Antibody Fv substitutions at a helical surface of Cas2

The binder covers a mostly helical surface of the CRISPR-associated endonuclease Cas2 from Acidithiobacillaceae, where arginines and a glutamate lie beside exposed leucines and a phenylalanine. All structures and binding outcomes here are computed, and none comes from an experiment.

Target sequence: MSRLWMICYDINDSRRRRAIEQELQRYGDRVQKSVFECLLNPEQLRALRTNLLLFLDQEHDSIRYYPLCKRCQDKVCWQGIGNRPDTAEWHIM

Starting antibody Fv: VH: QVQLLESGAELARPGASVKLSCKASGYDLTDEQAQWVRQRPGQGLEWIGAIDPGYGITRYSQKFKGKATLTADTSSSTASMQLSSLASEDSAVYYCARGPPPMGYWGQGTSVTVSS VL: DIQMTQSPSSLSASLGGKVTITCKANQDVEFYVAWYQHKPGKGPRLLIYYSDLLASGISSRFSGSGSGRDYSFSISNLEPEDAATYYCLQLGNLPFTFGGGTKLEIK

Numbering is sequential along each chain. Binder residues are marked VH or VL, and unmarked residues belong to the target. Each candidate is made from, and compared with, the best design so far.

Candidate 1 changes I to S at VH position 57, where the CDR-H2 isoleucine packs against R16 and F55. Computed binding goes down sharply, and no reliable pose emerges. Serine is probably too small and polar to cover the phenyl ring and the arginine's aliphatic stem.

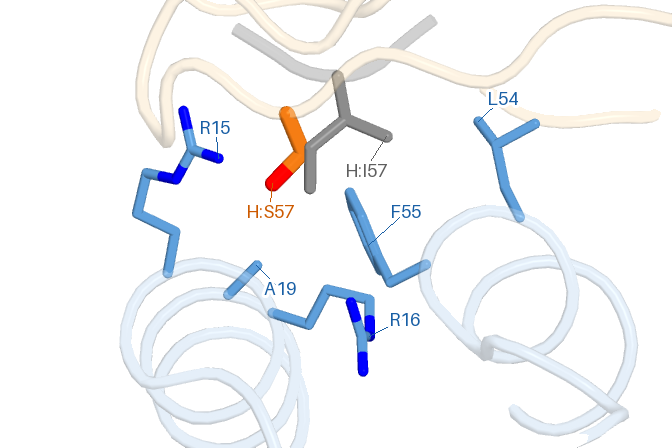
I to S at VH position 57 near R15, R16 and F55, with the old side chain gray, the new one orange and target residues blue. Throughout, dashed lines are the polar contacts of just the one model drawn; some don't hold up in repeat predictions, and the text doesn't count them.

Candidate 2 combines Q to M at VH position 35, which only grazes L54, with Y to D at VL position 50, whose ring lies against R46 and A47. The pair is predicted to be neutral. The methionine stays peripheral, while the aspartate forms a salt bridge with R46 that may offset the lost A47 contacts.

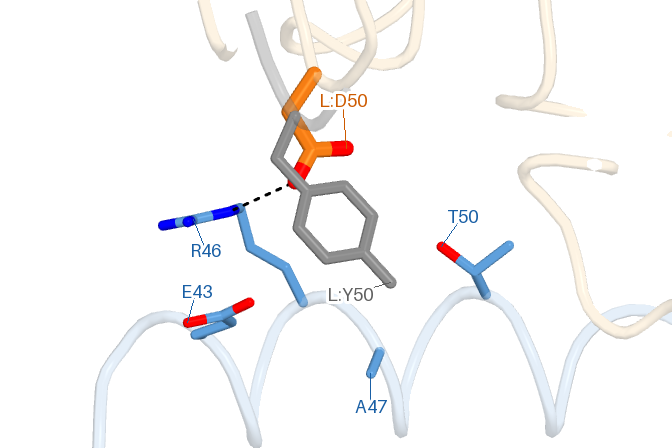
Y to D at VL position 50, with E43, R46 and A47.

Candidate 3 pairs I to T at VH position 57, against R16 and F55, with G to L at VL position 92, at the edge of L53. Predicted binding is much weaker, and the complex cannot be placed with confidence. Neither substitution is isolated, although the serine result makes a polar residue at VH position 57 suspect.

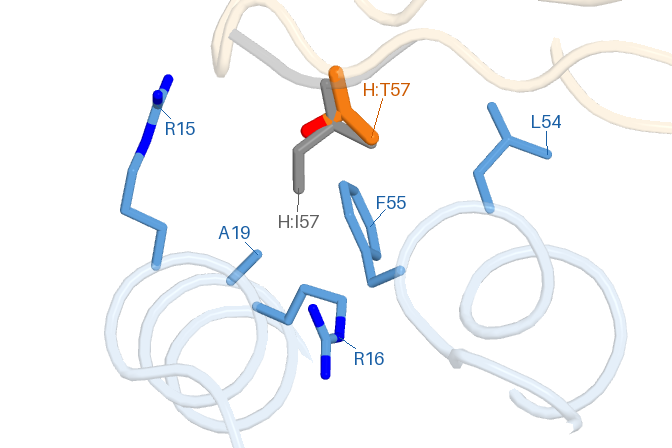
I to T at VH position 57, with R16 and F55.

Candidate 4 changes Y to D at VL position 32, a CDR-L1 ring resting on R46 and R49. The modelled interaction gets weaker, leaving the pose uncertain. A short carboxylate apparently cannot replace aromatic packing here, even beside arginines.

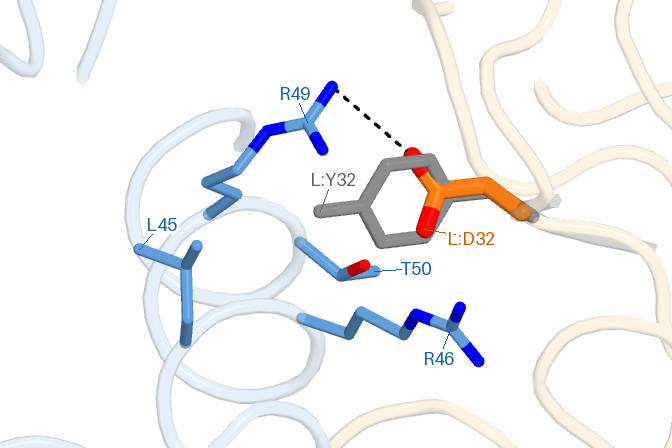
Y to D at VL position 32, with R46 and R49.

Candidate 5 changes Y to Q at VH position 55, which packs on A19, Q22 and F55 and hydrogen-bonds to Q22 and E23. Computed binding holds steady. Glutamine keeps the A19 contact and the bond to Q22, which suggests that the ring is dispensable.

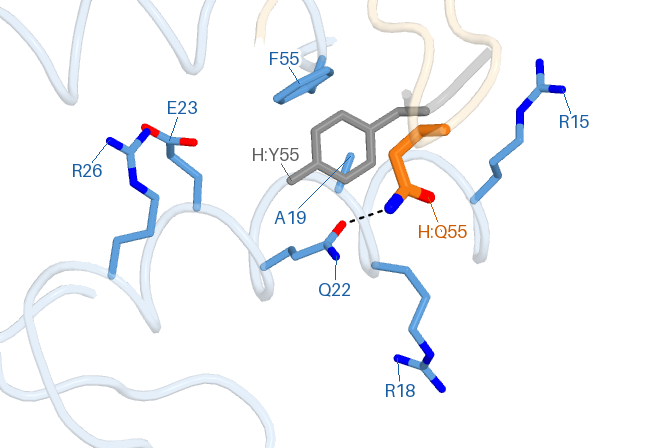
Y to Q at VH position 55, with A19, Q22, E23 and F55.

Candidate 6 changes E to G at VL position 30, the salt-bridge partner of R49. The substitution is predicted to be deleterious and yields no dependable pose. Losing negative charge beside an arginine-rich patch may be responsible, as may added loop flexibility.

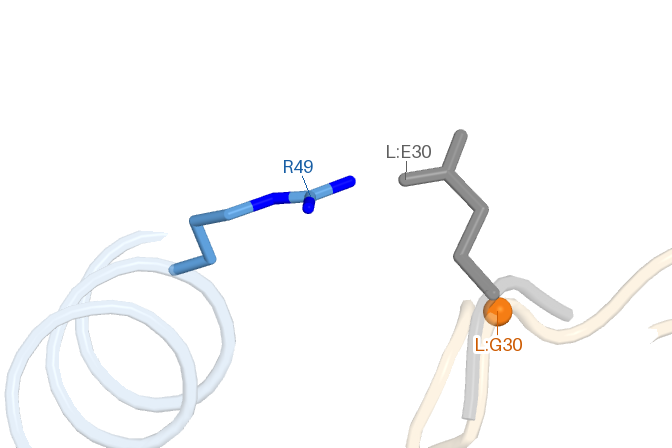
E to G at VL position 30, with R49.

Candidate 7 changes G to S at VH position 56, whose backbone hydrogen-bonds to R15. Predicted binding is essentially unchanged. Serine preserves that bond and adds packing on R15, but hydrogen bonds to E23 and A47 disappear elsewhere, perhaps cancelling any gain.

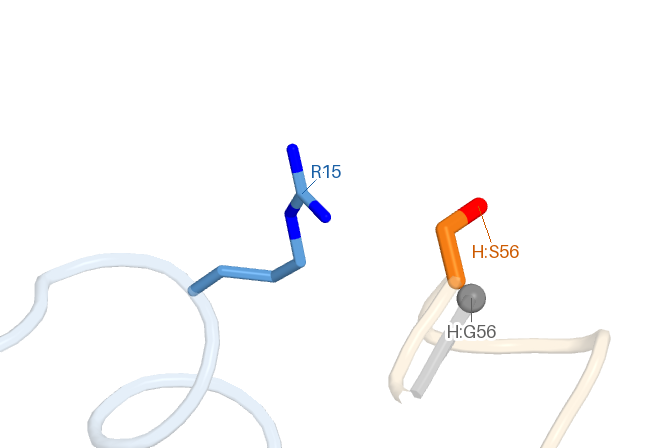
G to S at VH position 56, with R15.

Candidate 8 changes Y to R at VL position 49, a framework residue hydrogen-bonded to E43. The modelled interaction stays about the same. Arginine makes a salt bridge with E43, so either polar partner seems adequate.

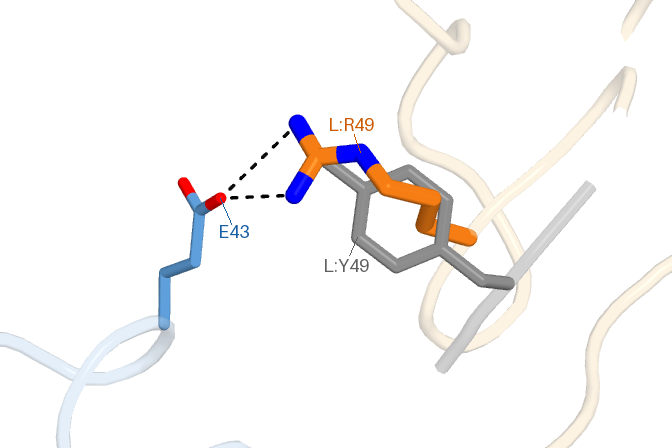
Y to R at VL position 49, with E43.

Candidate 9 changes R to K at VH position 59, which packs on L54 and hydrogen-bonds to the backbone of L53, L54 and L56. The substitution is predicted to be neutral. Lysine retains the packing and only the L56 bond, and new L54 contacts from VH P101 and VL F96 may compensate.

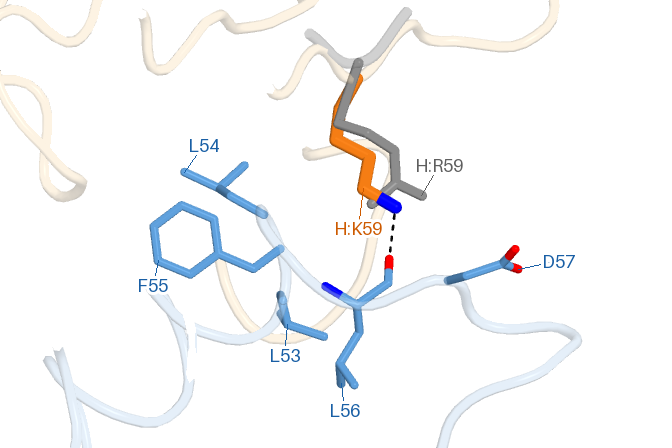
R to K at VH position 59, with L53, L54 and L56.

Candidate 10 makes E to W at VL position 30, the partner of R49, and Y to W at VL position 32, which lies on R46 and R49. Computed binding goes down, with no trustworthy pose. Lost charge or crowding could explain this, but the substitutions cannot be judged separately.

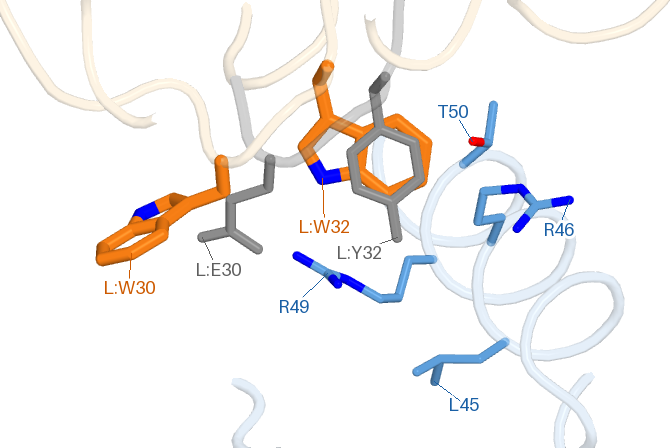
E to W at VL position 30 and Y to W at VL position 32, with R46 and R49.

Candidate 11 joins Y to E at VL position 50, against R46 and A47, with L to H at VL position 53, against E43. Predicted binding barely moves. The glutamate forms a salt bridge with R46, and the histidine hydrogen-bonds to E43 and R46. These polar contacts appear to be worth about as much as those they replace.

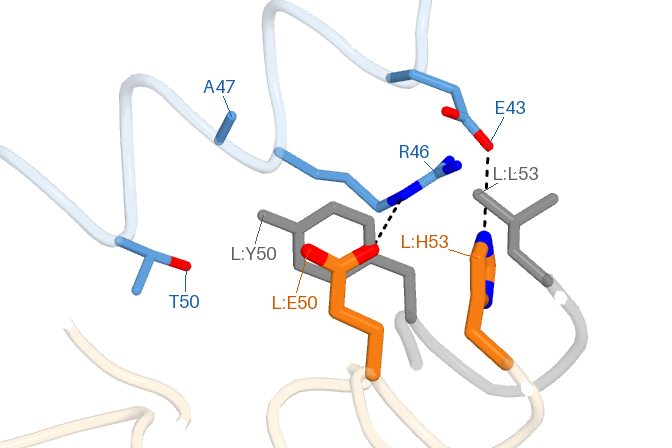
Y to E at VL position 50 and L to H at VL position 53, with E43, R46 and A47.

Candidate 12 changes G to E at VL position 92, the CDR-L3 glycine that skims L53. The predicted effect is neutral. Glutamate only brushes R49 and L53 and forms no salt bridge, which probably explains why its charge adds little.

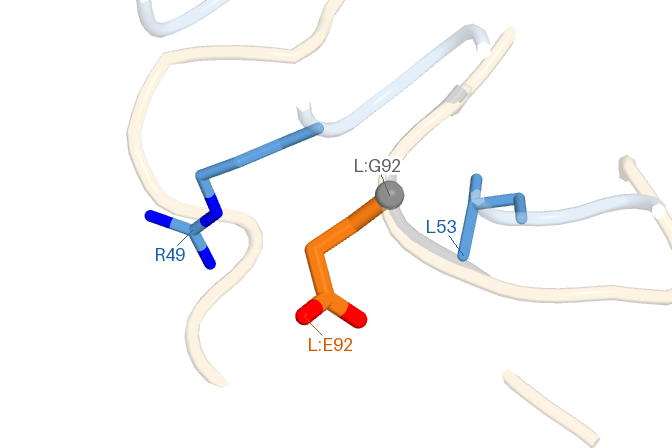
G to E at VL position 92, with R49 and L53.

Candidate 13 changes G to Y at VL position 92, again replacing the glycine beside L53. The modelled interaction gets stronger, and this becomes the best design so far. Tyrosine packs on R49 and hydrogen-bonds to it through its own backbone, while VL F96 gains contact with L53. A ring against the arginine seems to outweigh the losses, which include the salt bridge from VL E30.

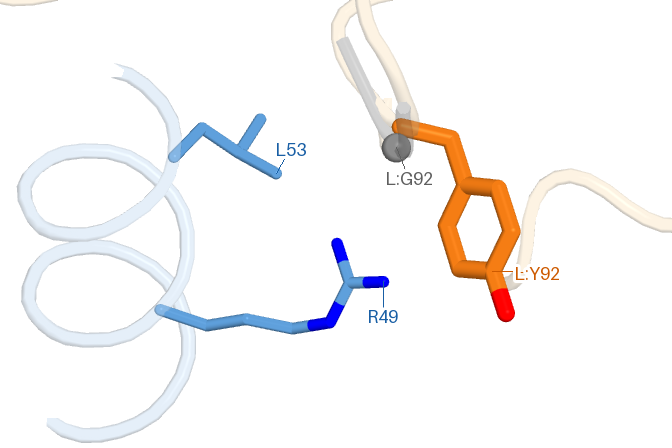
G to Y at VL position 92, with R49 and L53.

Candidate 14 combines E to D at VL position 30, now without a stable target contact, and F to G at VL position 31, which lightly touches R46. Computed binding goes up, and both substitutions are carried forward. The backbone of VL D30 hydrogen-bonds to R46, while the glycine stays marginal. The loop may settle better while keeping its negative charge, but neither substitution can be credited alone.

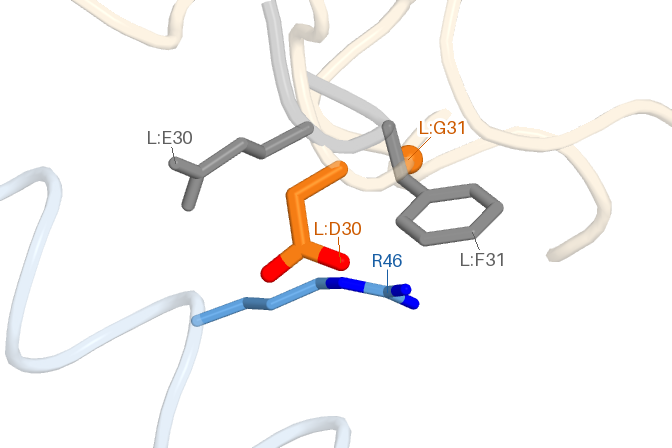
E to D at VL position 30 and F to G at VL position 31, with R46.

Candidate 15 changes Y to R at VL position 50, which now packs on E43, R46 and A47 and hydrogen-bonds to the A47 backbone. Predicted binding is weaker. Arginine gains a salt bridge with E43 but lies against R46, and the bond from VL D30 is lost. Repulsion from R46 is a plausible cause, since acidic residues were tolerated here.

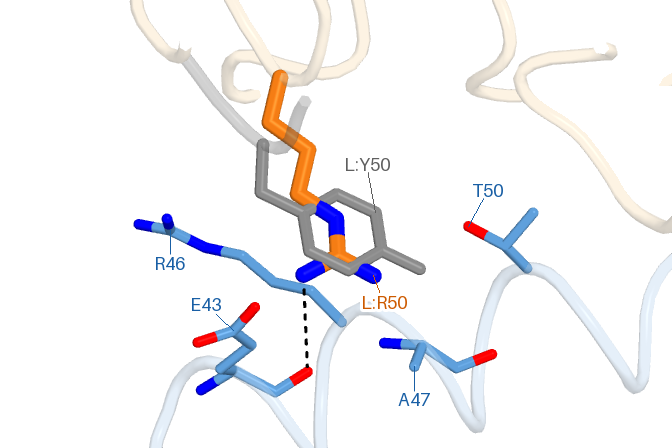
Y to R at VL position 50, with E43, R46 and A47.

Candidate 16 changes Y to W at VL position 50, replacing the same ring over E43, R46 and A47. The substitution is predicted to be beneficial and is kept. Tryptophan gives up the A47 hydrogen bond but extends the packing to T50, and VL Y49 also packs on E43. The broader, uncharged ring probably covers this helix face more fully.

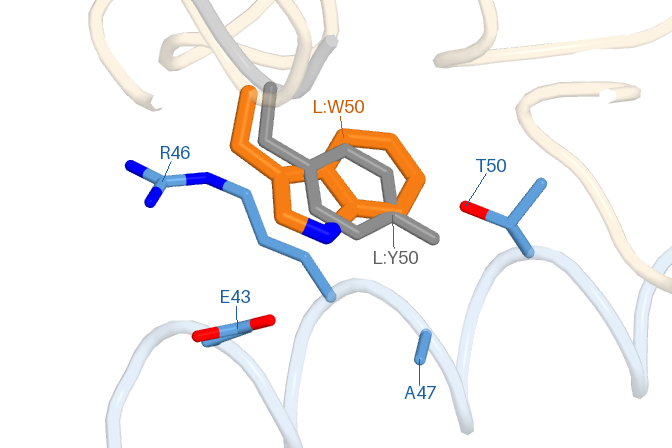
Y to W at VL position 50, with E43, R46, A47 and T50.

Candidate 17 changes Y to F at VL position 92, which packs on R49 and bonds to it through the backbone. Computed binding stays level, and the tyrosine is retained. Phenylalanine preserves both contacts, implying that the ring matters more than the hydroxyl.

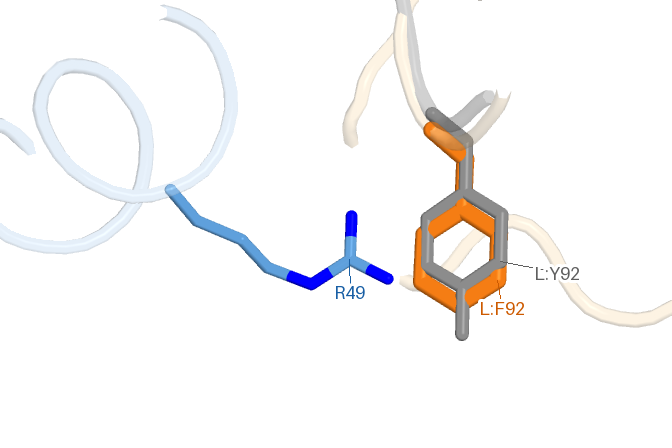
Y to F at VL position 92, with R49.

Candidate 18 pairs Q to R at VH position 33, against L54, with F to Y at VL position 96, against T50 and L53. The modelled interaction is little altered, and neither substitution is kept. Arginine adds packing on N51 and a bond to its backbone, whereas the tyrosine has only slight contact with T50 and L53. Gain and loss may cancel.

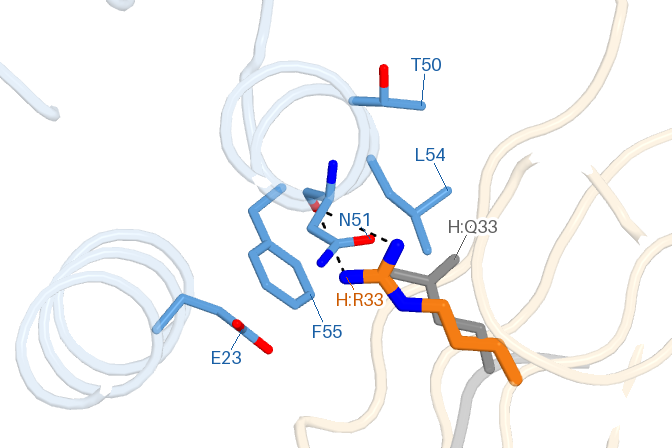
Q to R at VH position 33, with N51 and L54.

The best design overall is candidate 16, which differs from the start by VL D30, G31, W50 and Y92. Its predicted binding is much stronger than that of the starting design, and its interface is modelled with confidence.

Final sequence: VH: QVQLLESGAELARPGASVKLSCKASGYDLTDEQAQWVRQRPGQGLEWIGAIDPGYGITRYSQKFKGKATLTADTSSSTASMQLSSLASEDSAVYYCARGPPPMGYWGQGTSVTVSS VL: DIQMTQSPSSLSASLGGKVTITCKANQDVDGYVAWYQHKPGKGPRLLIYWSDLLASGISSRFSGSGSGRDYSFSISNLEPEDAATYYCLQLYNLPFTFGGGTKLEIK

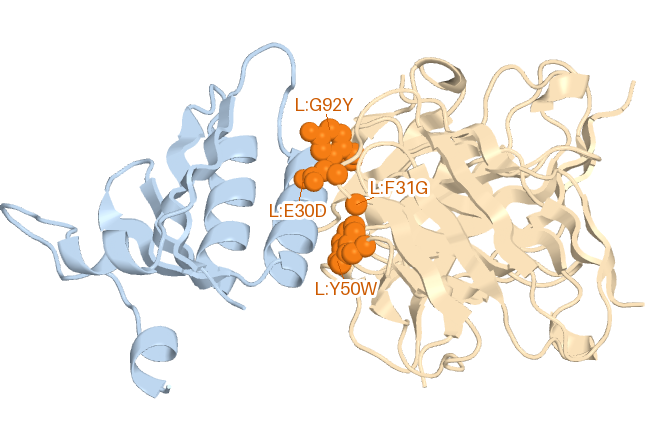
The final complex, with the target pale blue, the binder pale orange and side chains that differ from the start as orange spheres.

Against this target, the predictions favor hydrophobic and aromatic packing, including on arginine side chains. They favor isoleucine at VH position 57 against R16 and F55, tyrosine at VL position 32 against R46 and R49, tryptophan at VL position 50 across E43, R46, A47 and T50, and tyrosine or phenylalanine at VL position 92 against R49. An acidic residue is preferred at VL position 30, with aspartate favored in combination with VL G31. VH positions 55, 56 and 59 and VL position 49 tolerate the polar alternatives tried, and new salt bridges bring no predicted gain. The substitutions to avoid are small polar residues at VH position 57, aspartate at VL position 32, glycine at VL position 30, paired tryptophans at VL positions 30 and 32, and arginine at VL position 50.